The starting design is an antibody Fv directed at a helix-turn-helix DNA binding domain protein from Caudoviricetes.

Target sequence: MSTDAARLASLARRDRVITAVEDLLEVGAGLHDVLAAVGRDYGSLRRTLKGAGRLDLMLKLKAMQEADTARLNYALGRQWQA

Starting design: VH: EVQLQESGPSLVKPSQTLSLTCSVTGDSVTDEVWSWIRKFPGNKLEYMGYINADGSTNYHPSLKSRISITRDTSKNQYYLQLNSVTTEDTATYYCASNLGPVWGAGTTVTVSS VL: DIVLTQSPATLSVTPGDSVSLSCRASQSVSKLLHWYQQKSHESPRLLIKYASILASGIPSRFSGSGSGTDFTLSINSVETEDFGMYFCQQPSGEYNTFGGGTKLEIK

Predicted starting complex, target first:
Amino acid sequence: MSTDAARLASLARRDRVITAVEDLLEVGAGLHDVLAAVGRDYGSLRRTLKGAGRLDLMLKLKAMQEADTARLNYALGRQWQA
Amino acid sequence: EVQLQESGPSLVKPSQTLSLTCSVTGDSVTDEVWSWIRKFPGNKLEYMGYINADGSTNYHPSLKSRISITRDTSKNQYYLQLNSVTTEDTATYYCASNLGPVWGAGTTVTVSS
Amino acid sequence: DIVLTQSPATLSVTPGDSVSLSCRASQSVSKLLHWYQQKSHESPRLLIKYASILASGIPSRFSGSGSGTDFTLSINSVETEDFGMYFCQQPSGEYNTFGGGTKLEIK
């Protein structure tokens, strides 16, 4: 694959990841479902969104991660601090 | 834009190995999850398996003893190898990306004496 | 494995009719369900992503709904080009699965 072709493929792949994140957020999917659908861990996805200038999506994913932690703490009896 | 094209034989004899190639343009075989899917006579679809970006594979349990999915990064291609075929492996075979998803046009393979 | 059960197996309709196709999962798949159309001699065409997102280039007469185990594809005012097979797919998990399909045919 040529250098120009590799660059275009990388940009096209990034666009597909961003579109999937947008779609999943639109339908109200949870963080686990988002990560499963795009096939990336949270850190990798966060870096992809940051590199694309999509701080808005990165912040939404961060809020989802924090909400998941709060639910787990409630289920484990740690929610008194809320 | 990603495009996929299947190639390989249209006729394979029972007990032989079916070998198919998917040629990928518009993406890298090392940067996505790539799959093989087949449609039987009677319109049933079966997801056969996939190869991850890191080269690891996952196969349908009914096929795991005789399927292999591999890739060649220099040619930007990935491959299906299905050993010990029978007439029940007669199907239209598709390659596909998982994200998107995008499908190839399909290639019909008949397993017959 | 997650089993996807589509019903009915066949729908016979006249162009202009509105129809609903069902897909039921043996266990929850959340919103992770795709719908495809496949006409004779063509590859599958993605219609609906993630239960309810219309895929690019798909007419707005197609819509999807559902979450968990019960999903519906709706076609408002069927057109002659809509006849063919419809499949649901659960795209997550170790092994992707497809439903058995619904054939939409002219009455």
């Amino acid at each position: 694959m040529s250098t120009d072709a590799a660059r275009l493929a990388s940009l096209a792949r990034r666009d597909r990841v961003i579109t999937a994140v947008e779609d999943l957020l639109e339908v109200g999917a949870g963080l686990h479902d988002v990560l499963a659908a795009v096939g990336r861990d949270y850190g990798s996805l966060r870096r992809t969104l940051k590199g694309a200038g999509r701080l808005d999506l990165m912040l939404k994913l961060k809020a989802m991660q924090e909400a998941d932690t709060a639910r787990l703490n409630y289920a484990l009896g740690r929610q008194w601090q809320a | 834009e990603v495009q996929l094209q299947e190639s390989g034989p249209s006729l394979v004899k029972p007990s032989q190995t079916l070998s198919l190639t998917c040629s990928v343009t518009g993406d890298s075989v090392t940067d996505e999850v790539w799959s093989w899917i087949r449609k039987f006579p009677g319109n049933k679809l079966e997801y056969m398996g996939y190869i991850n970006a890191d080269g690891s594979t996952n196969y349908h349990p009914s096929l795991k003893s005789r399927i292999s999915i591999t890739r060649d990064t220099s040619k930007n291609q990935y491959y299906l190898q299905l050993n010990s075929v029978t007439t029940e492996d007669t199907a239209t075979y598709y390659c596909a990306s998982n994200l998107g998803p995008v499908w190839g046009a399909g290639t019909t393979v008949t397993v017959s004496s | 494995d997650i089993v996807l059960t589509q019903s009915p197996a066949t729908l016979s309709v006249t162009p202009g009719d509105s129809v609903s196709l069902s897909c039921r999962a043996s266990q929850s798949v959340s919103k992770l369900l795709h719908w495809y159309q496949q006409k004779s001699h063509e590859s599958p065409r993605l219609l609906i992503k993630y239960a309810s997102i219309l895929a690019s280039g798909i007419p707005s007469r197609f819509s999807g709904s559902g979450s968990g185990t019960d999903f519906t594809l709706s076609i408002n005012s069927v057109e002659t080009e809509d006849f063919g097979m419809y499949f649901c797919q659960q795209p997550s998990g170790e092994y992707n699965t497809f439903g058995g399909g619904t054939k939409l045919e002219i009455k």

Binder residues are marked HC (heavy chain) or LC (light chain) and numbered sequentially along each chain. Every structure and every verdict on binding here comes from prediction, and none from measurement.

The Fv sits against a largely helical surface. HC D27 forms salt bridges with target R13 and R16, HC D31 also pairs with R13, and HC L99 rests against target R16 and V17. The light chain covers a more acidic region, where LC K49 pairs with target D23, and LC Y50 and LC I53 lie across a patch that includes target L24 and V27.

## Candidate 1

LC L32→S + LC I53→Q replaces two hydrophobic residues, a leucine touching target D33 and an isoleucine touching target D23, E26 and V27. Predicted affinity decreases sharply, and the starting design remains the current lead. No reliable binding position emerges. Lost nonpolar packing is a plausible cause, at either site or both.

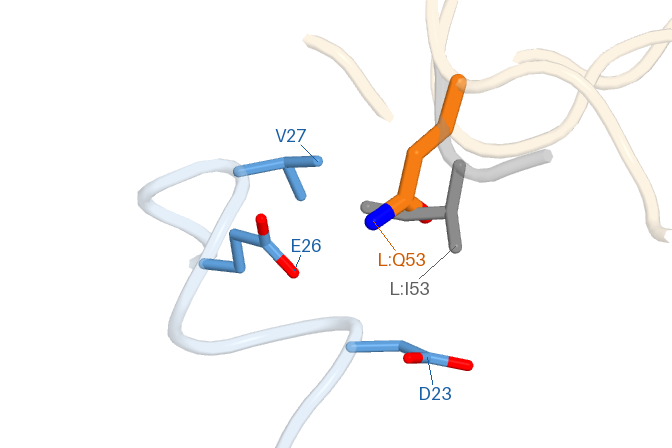
LC I53→Q beside target D23, E26 and V27, with the old side chain gray, the new one orange and target residues blue. Throughout, dashed lines are the polar contacts of just the one model drawn; the text counts only contacts that most of the models share.

## Candidate 2

LC S30→G removes a side chain that hydrogen-bonds to target D33. The candidate scores about level with the current lead and is not kept. Glycine only grazes D33, which suggests that the hydrogen bond contributes little.

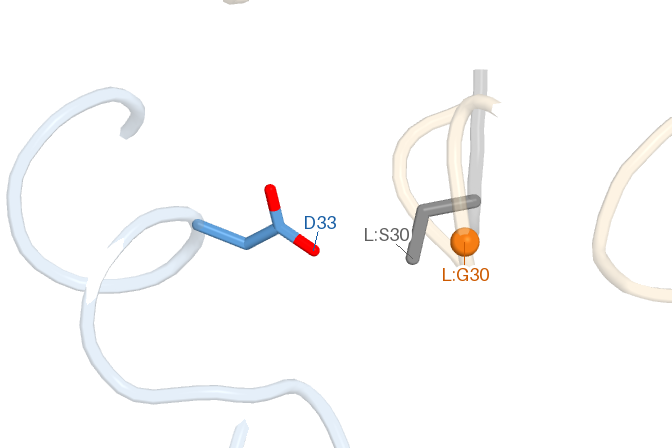
LC S30→G beside target D33.

## Candidate 3

LC S30→R + LC I53→K puts positive charges where serine bonds to target D33 and isoleucine meets target D23, E26 and V27. Predicted affinity is essentially unchanged, so the current lead stays. Arginine forms a salt bridge with D33, and lysine with D23 and E26, but the packing of that position against V27 is lost. The new ion pairs may only repay this loss and the cost of stripping water from the charges.

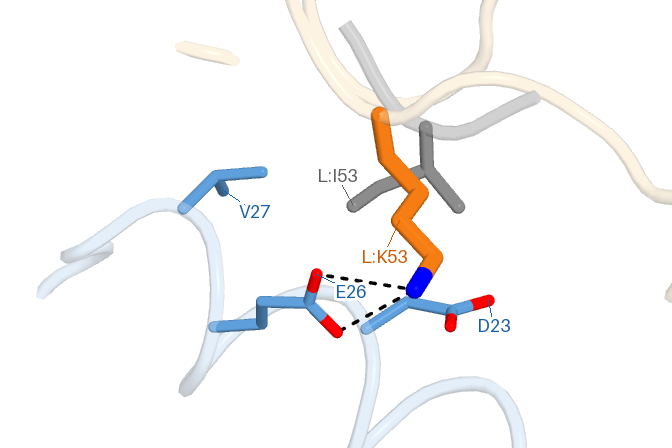
LC I53→K with target D23, E26 and V27.

## Candidate 4

HC D31→E lengthens an acid that lies against target R13 and forms a salt bridge with it. The calculation favors this candidate, which becomes the current lead. Glutamate makes the same contacts, so they do not explain the gain, though its extra methylene may allow a more relaxed geometry.

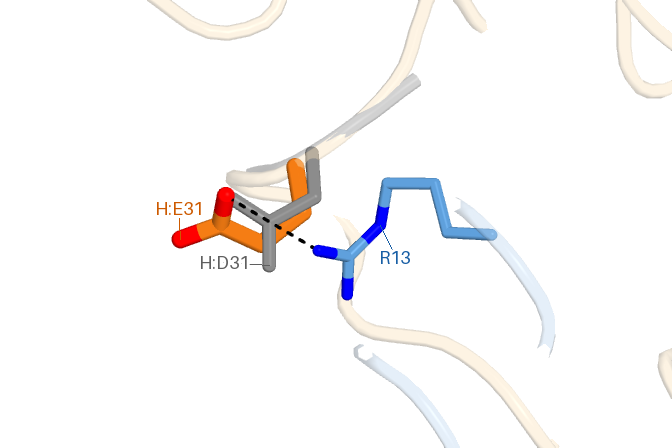
HC D31→E beside target R13.

## Candidate 5

LC L32→R + LC S52→I changes the leucine against target D33 and a serine that skims target V27. The candidate scores below the current lead and is dropped. Arginine does pair with D33, isoleucine meets V27, and HC N98 gains a hydrogen bond to the backbone of target A37. However, LC S30 loses its bond to D33, and LC Y50 shifts from A37 to V27. The rearrangement may cost more than the added contacts return.

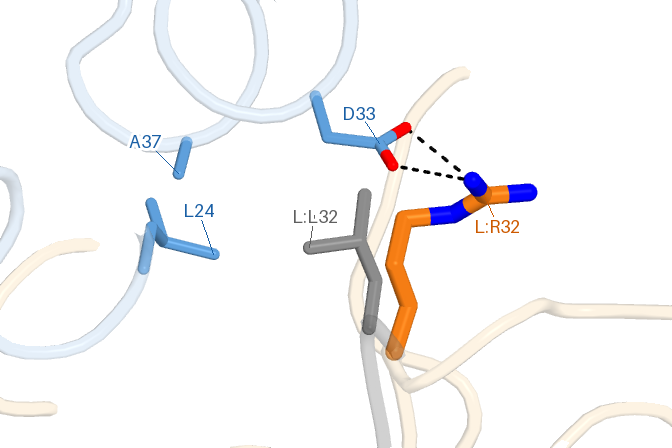
LC L32→R with target L24, D33 and A37.

## Candidate 6

HC E32→T + LC Y50→I replaces an acid paired with target R16 and a ring lying on target D23, L24 and A37. The pair is strongly disfavored by the calculation and is discarded. The model cannot place the Fv with confidence. Loss of the salt bridge, a poor fit for the β-branched isoleucine, or both could be responsible.

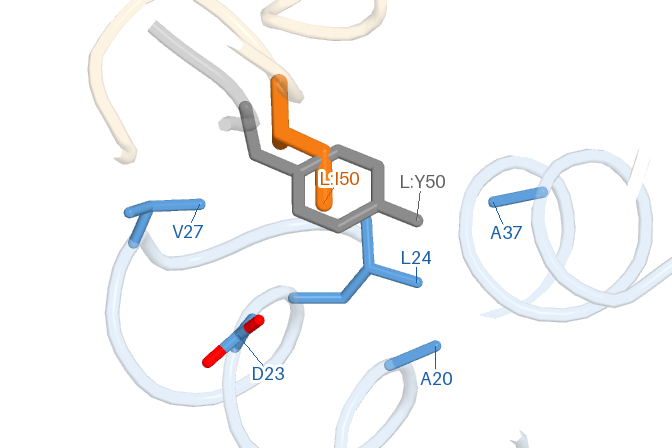
LC Y50→I with target A20, D23, L24, V27 and A37.

## Candidate 7

HC L99→E + LC S30→V alters the leucine on target R16 and V17 and the serine bonded to target D33. By the model, this candidate is far less likely to bind, and the current lead stands. No dependable complex is predicted. Since LC position 30 has tolerated other residues, the likelier cause is a charge placed against nonpolar V17.

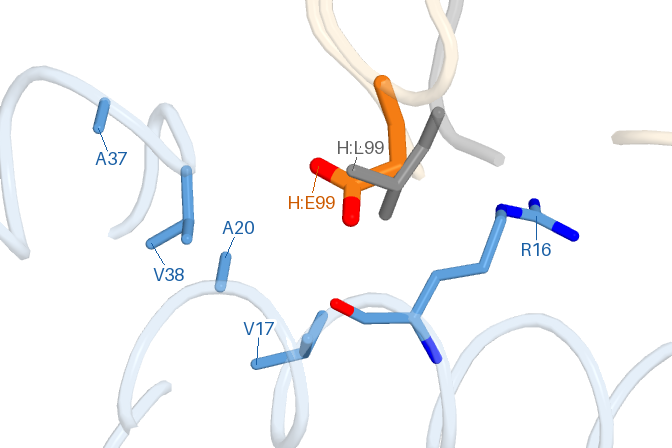
HC L99→E with target R16, V17, A20, A37 and V38.

## Candidate 8

HC D27→E + LC Y50→D extends the acid paired with target R13 and R16 and replaces the ring on target D23, L24 and A37. The candidate scores far below the current lead and is set aside. Its placement is uncertain, but the new aspartate would plausibly repel D23 and leave L24 poorly covered.

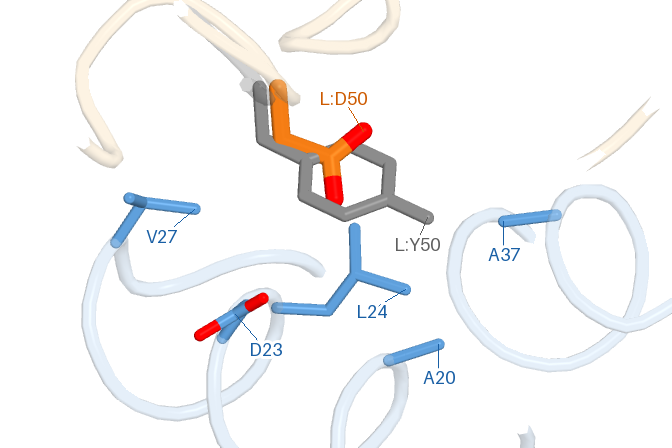
LC Y50→D laid onto the earlier design's pose, with target A20, D23, L24, V27 and A37.

## Candidate 9

LC I53→N changes only the isoleucine on target D23, E26 and V27. Predicted affinity decreases steeply, and the isoleucine is retained. The model finds no convincing way to dock the variant. A short amide probably offers too little nonpolar surface, whereas the lysine of candidate 3 has a long aliphatic stem and a complementary charge.

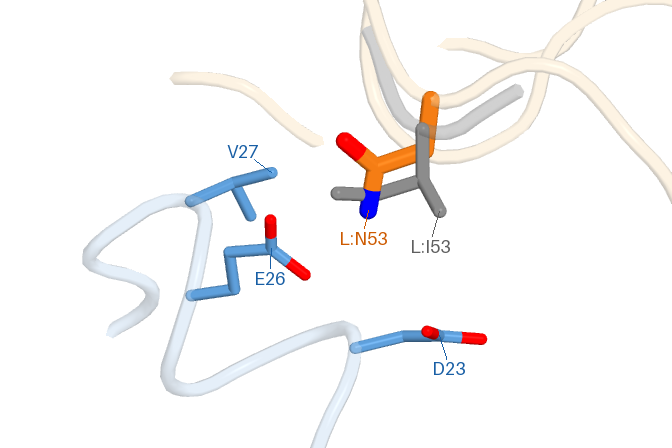
LC I53→N with target D23, E26 and V27.

## Candidate 10

HC A53→I + HC N58→Y enlarges two CDR-H2 residues, neither in steady contact with the target. Predicted affinity increases, and both mutations pass into the current lead. Isoleucine now reaches target R40 in a loop, while tyrosine still has no consistent partner. The added packing is the likelier explanation, although this pair alone cannot establish it.

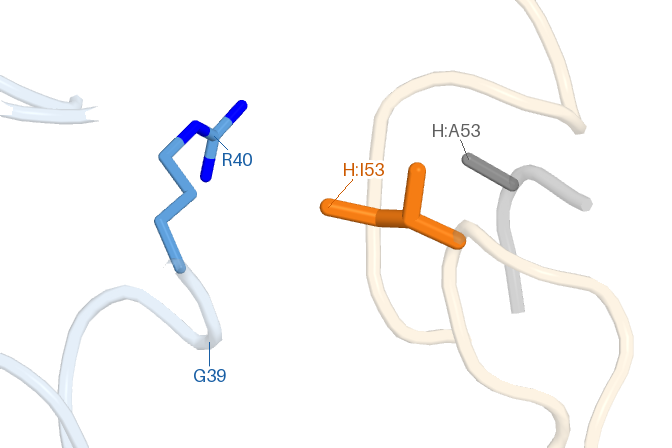
HC A53→I with target G39 and R40.

## Candidate 11

HC I53→G removes the side chain resting on target R40. The calculation disfavors the change, so isoleucine stays. Glycine makes no lasting contact, and a salt bridge gained between HC E32 and target R16 does not compensate. This supports a role for packing at the loop, though glycine may also loosen the backbone.

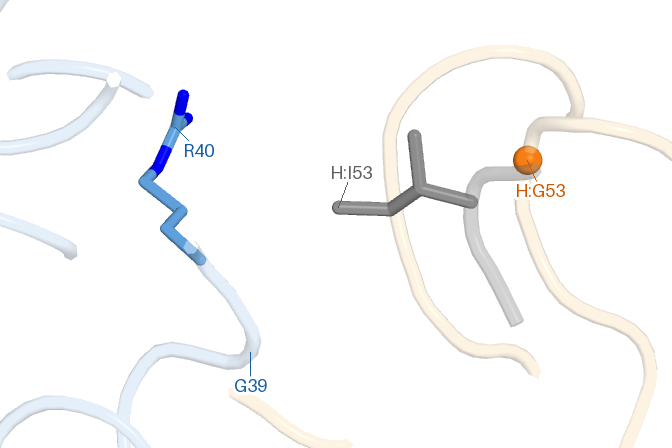
HC I53→G with target G39 and R40.

## Candidate 12

HC S28→E + HC L99→D puts acids in place of a serine that brushes target R13 and the leucine now touching target R16, V17 and V38. The candidate scores far below the current lead and is not kept. Glutamate only skims target M1, A6 and R13, while aspartate keeps R16 but loses both valines. Those hydrophobic contacts appear to be worth more than extra charge near the arginines.

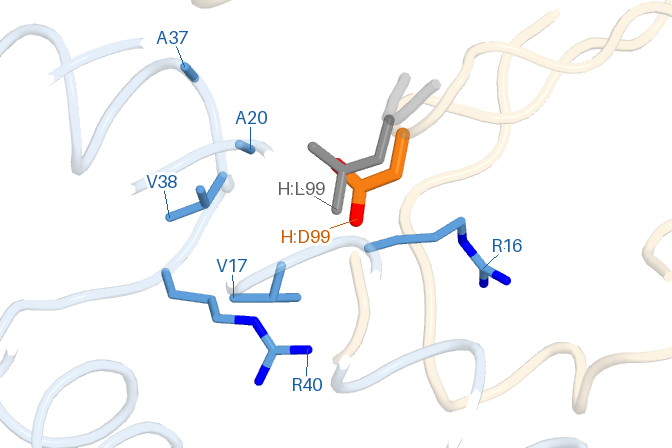
HC L99→D with target R16, V17, A20, A37, V38 and R40.

## Candidate 13

LC K31→I + LC I53→Y changes a lysine on target V27 and the isoleucine on target D23 and V27. Binding is much less likely by the model, and the current lead is unchanged. No trustworthy arrangement is found. Tyrosine may be too bulky here, or the lysine may be missed near this acidic surface.

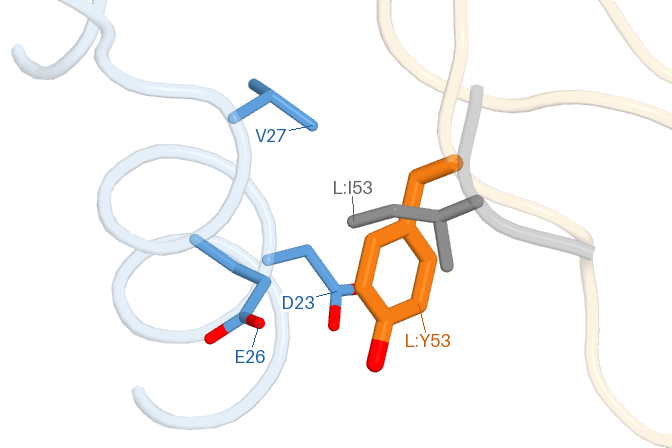
LC I53→Y with target D23, E26 and V27.

## Candidate 14

HC V33→Q + LC Y50→L replaces a valine just within reach of target G39 and the tyrosine on target D23, L24 and A37. The candidate scores above the current lead and takes its place. Glutamine hydrogen-bonds to the backbone of target A36 and lies against G39, which HC I53 now touches too. Leucine covers target D23, L24 and V27. Either mutation may supply the gain, but an aromatic ring is evidently not essential at LC position 50 in this setting.

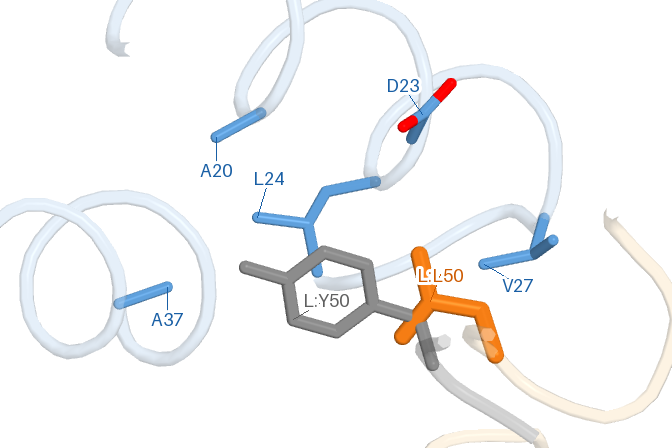
LC Y50→L with target A20, D23, L24, V27 and A37.

## Candidate 15

HC N98→T + HC L99→D changes an asparagine bonded to the backbone of target A37 and the leucine on target R16 and V17. The calculation heavily disfavors the pair, and neither is kept. With no reliable structure to inspect, the reasonable inference is that the hydrogen bond, the hydrophobic contact or both are lost.

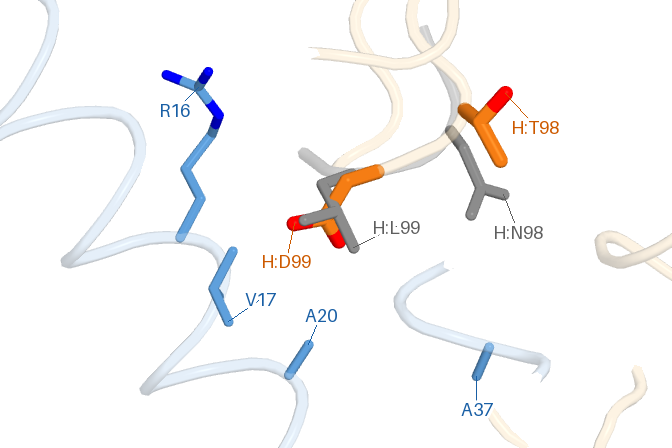
HC N98→T + HC L99→D with target R16, V17, A20 and A37.

## Candidate 16

HC D27→I + HC L99→F replaces the acid paired with target R13 and R16 and enlarges the leucine on target R16 and V17. Predicted affinity decreases greatly, and the current lead stands. The binding position is again unresolved. Isoleucine cannot form the salt bridges, and phenylalanine may crowd the leucine's site.

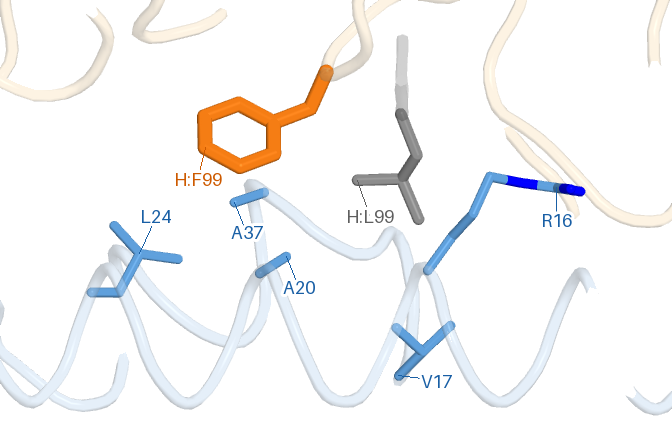
HC L99→F laid onto the earlier design's pose, with target R16, V17, A20, L24 and A37.

## The resulting design

Candidate 14 is the best overall, carrying HC D31→E + HC V33→Q + HC A53→I + HC N58→Y + LC Y50→L. It scores far above the starting design, and its interface is predicted with moderate confidence.

Final design: VH: EVQLQESGPSLVKPSQTLSLTCSVTGDSVTEEQWSWIRKFPGNKLEYMGYINIDGSTYYHPSLKSRISITRDTSKNQYYLQLNSVTTEDTATYYCASNLGPVWGAGTTVTVSS VL: DIVLTQSPATLSVTPGDSVSLSCRASQSVSKLLHWYQQKSHESPRLLIKLASILASGIPSRFSGSGSGTDFTLSINSVETEDFGMYFCQQPSGEYNTFGGGTKLEIK

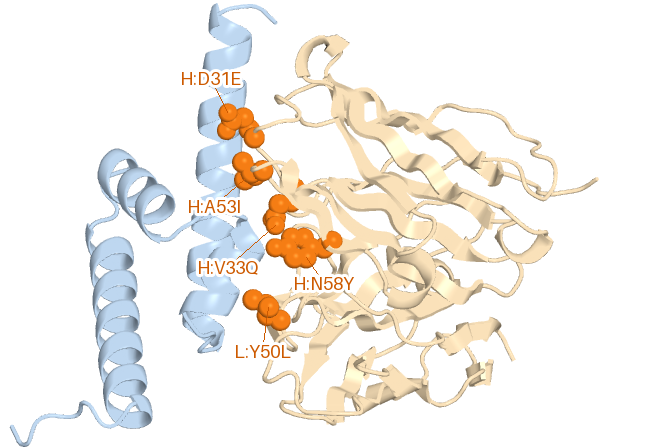
The whole final complex, with the target pale blue, the binder pale orange and side chains that differ from the start as orange spheres.

The predictions favor a binder that meets this target's charges while covering its nonpolar patches. On the heavy chain, that means acids at HC 27 and 31 for target R13 and R16, and leucine at HC 99 for target V17. HC Q33 and HC N98 offer amides to the backbone of target A36 and A37, and HC I53 packs against the adjoining loop. On the light chain, LC K49 pairs with target D23, LC L32 rests on target D33, and aliphatic residues at LC 50 and 53 together cover target D23, L24 and V27. LC 30 appears more permissive.

The calculation disfavors asparagine at LC 53 and glycine at HC 53. Paired mutations, which are less conclusive, also argue against acids at HC 99 or LC 50, aromatic rings at HC 99 or LC 53, and removing the acids at HC 27 or 32. Extra salt bridges to the target's acidic region bring no predicted gain in the combinations tried.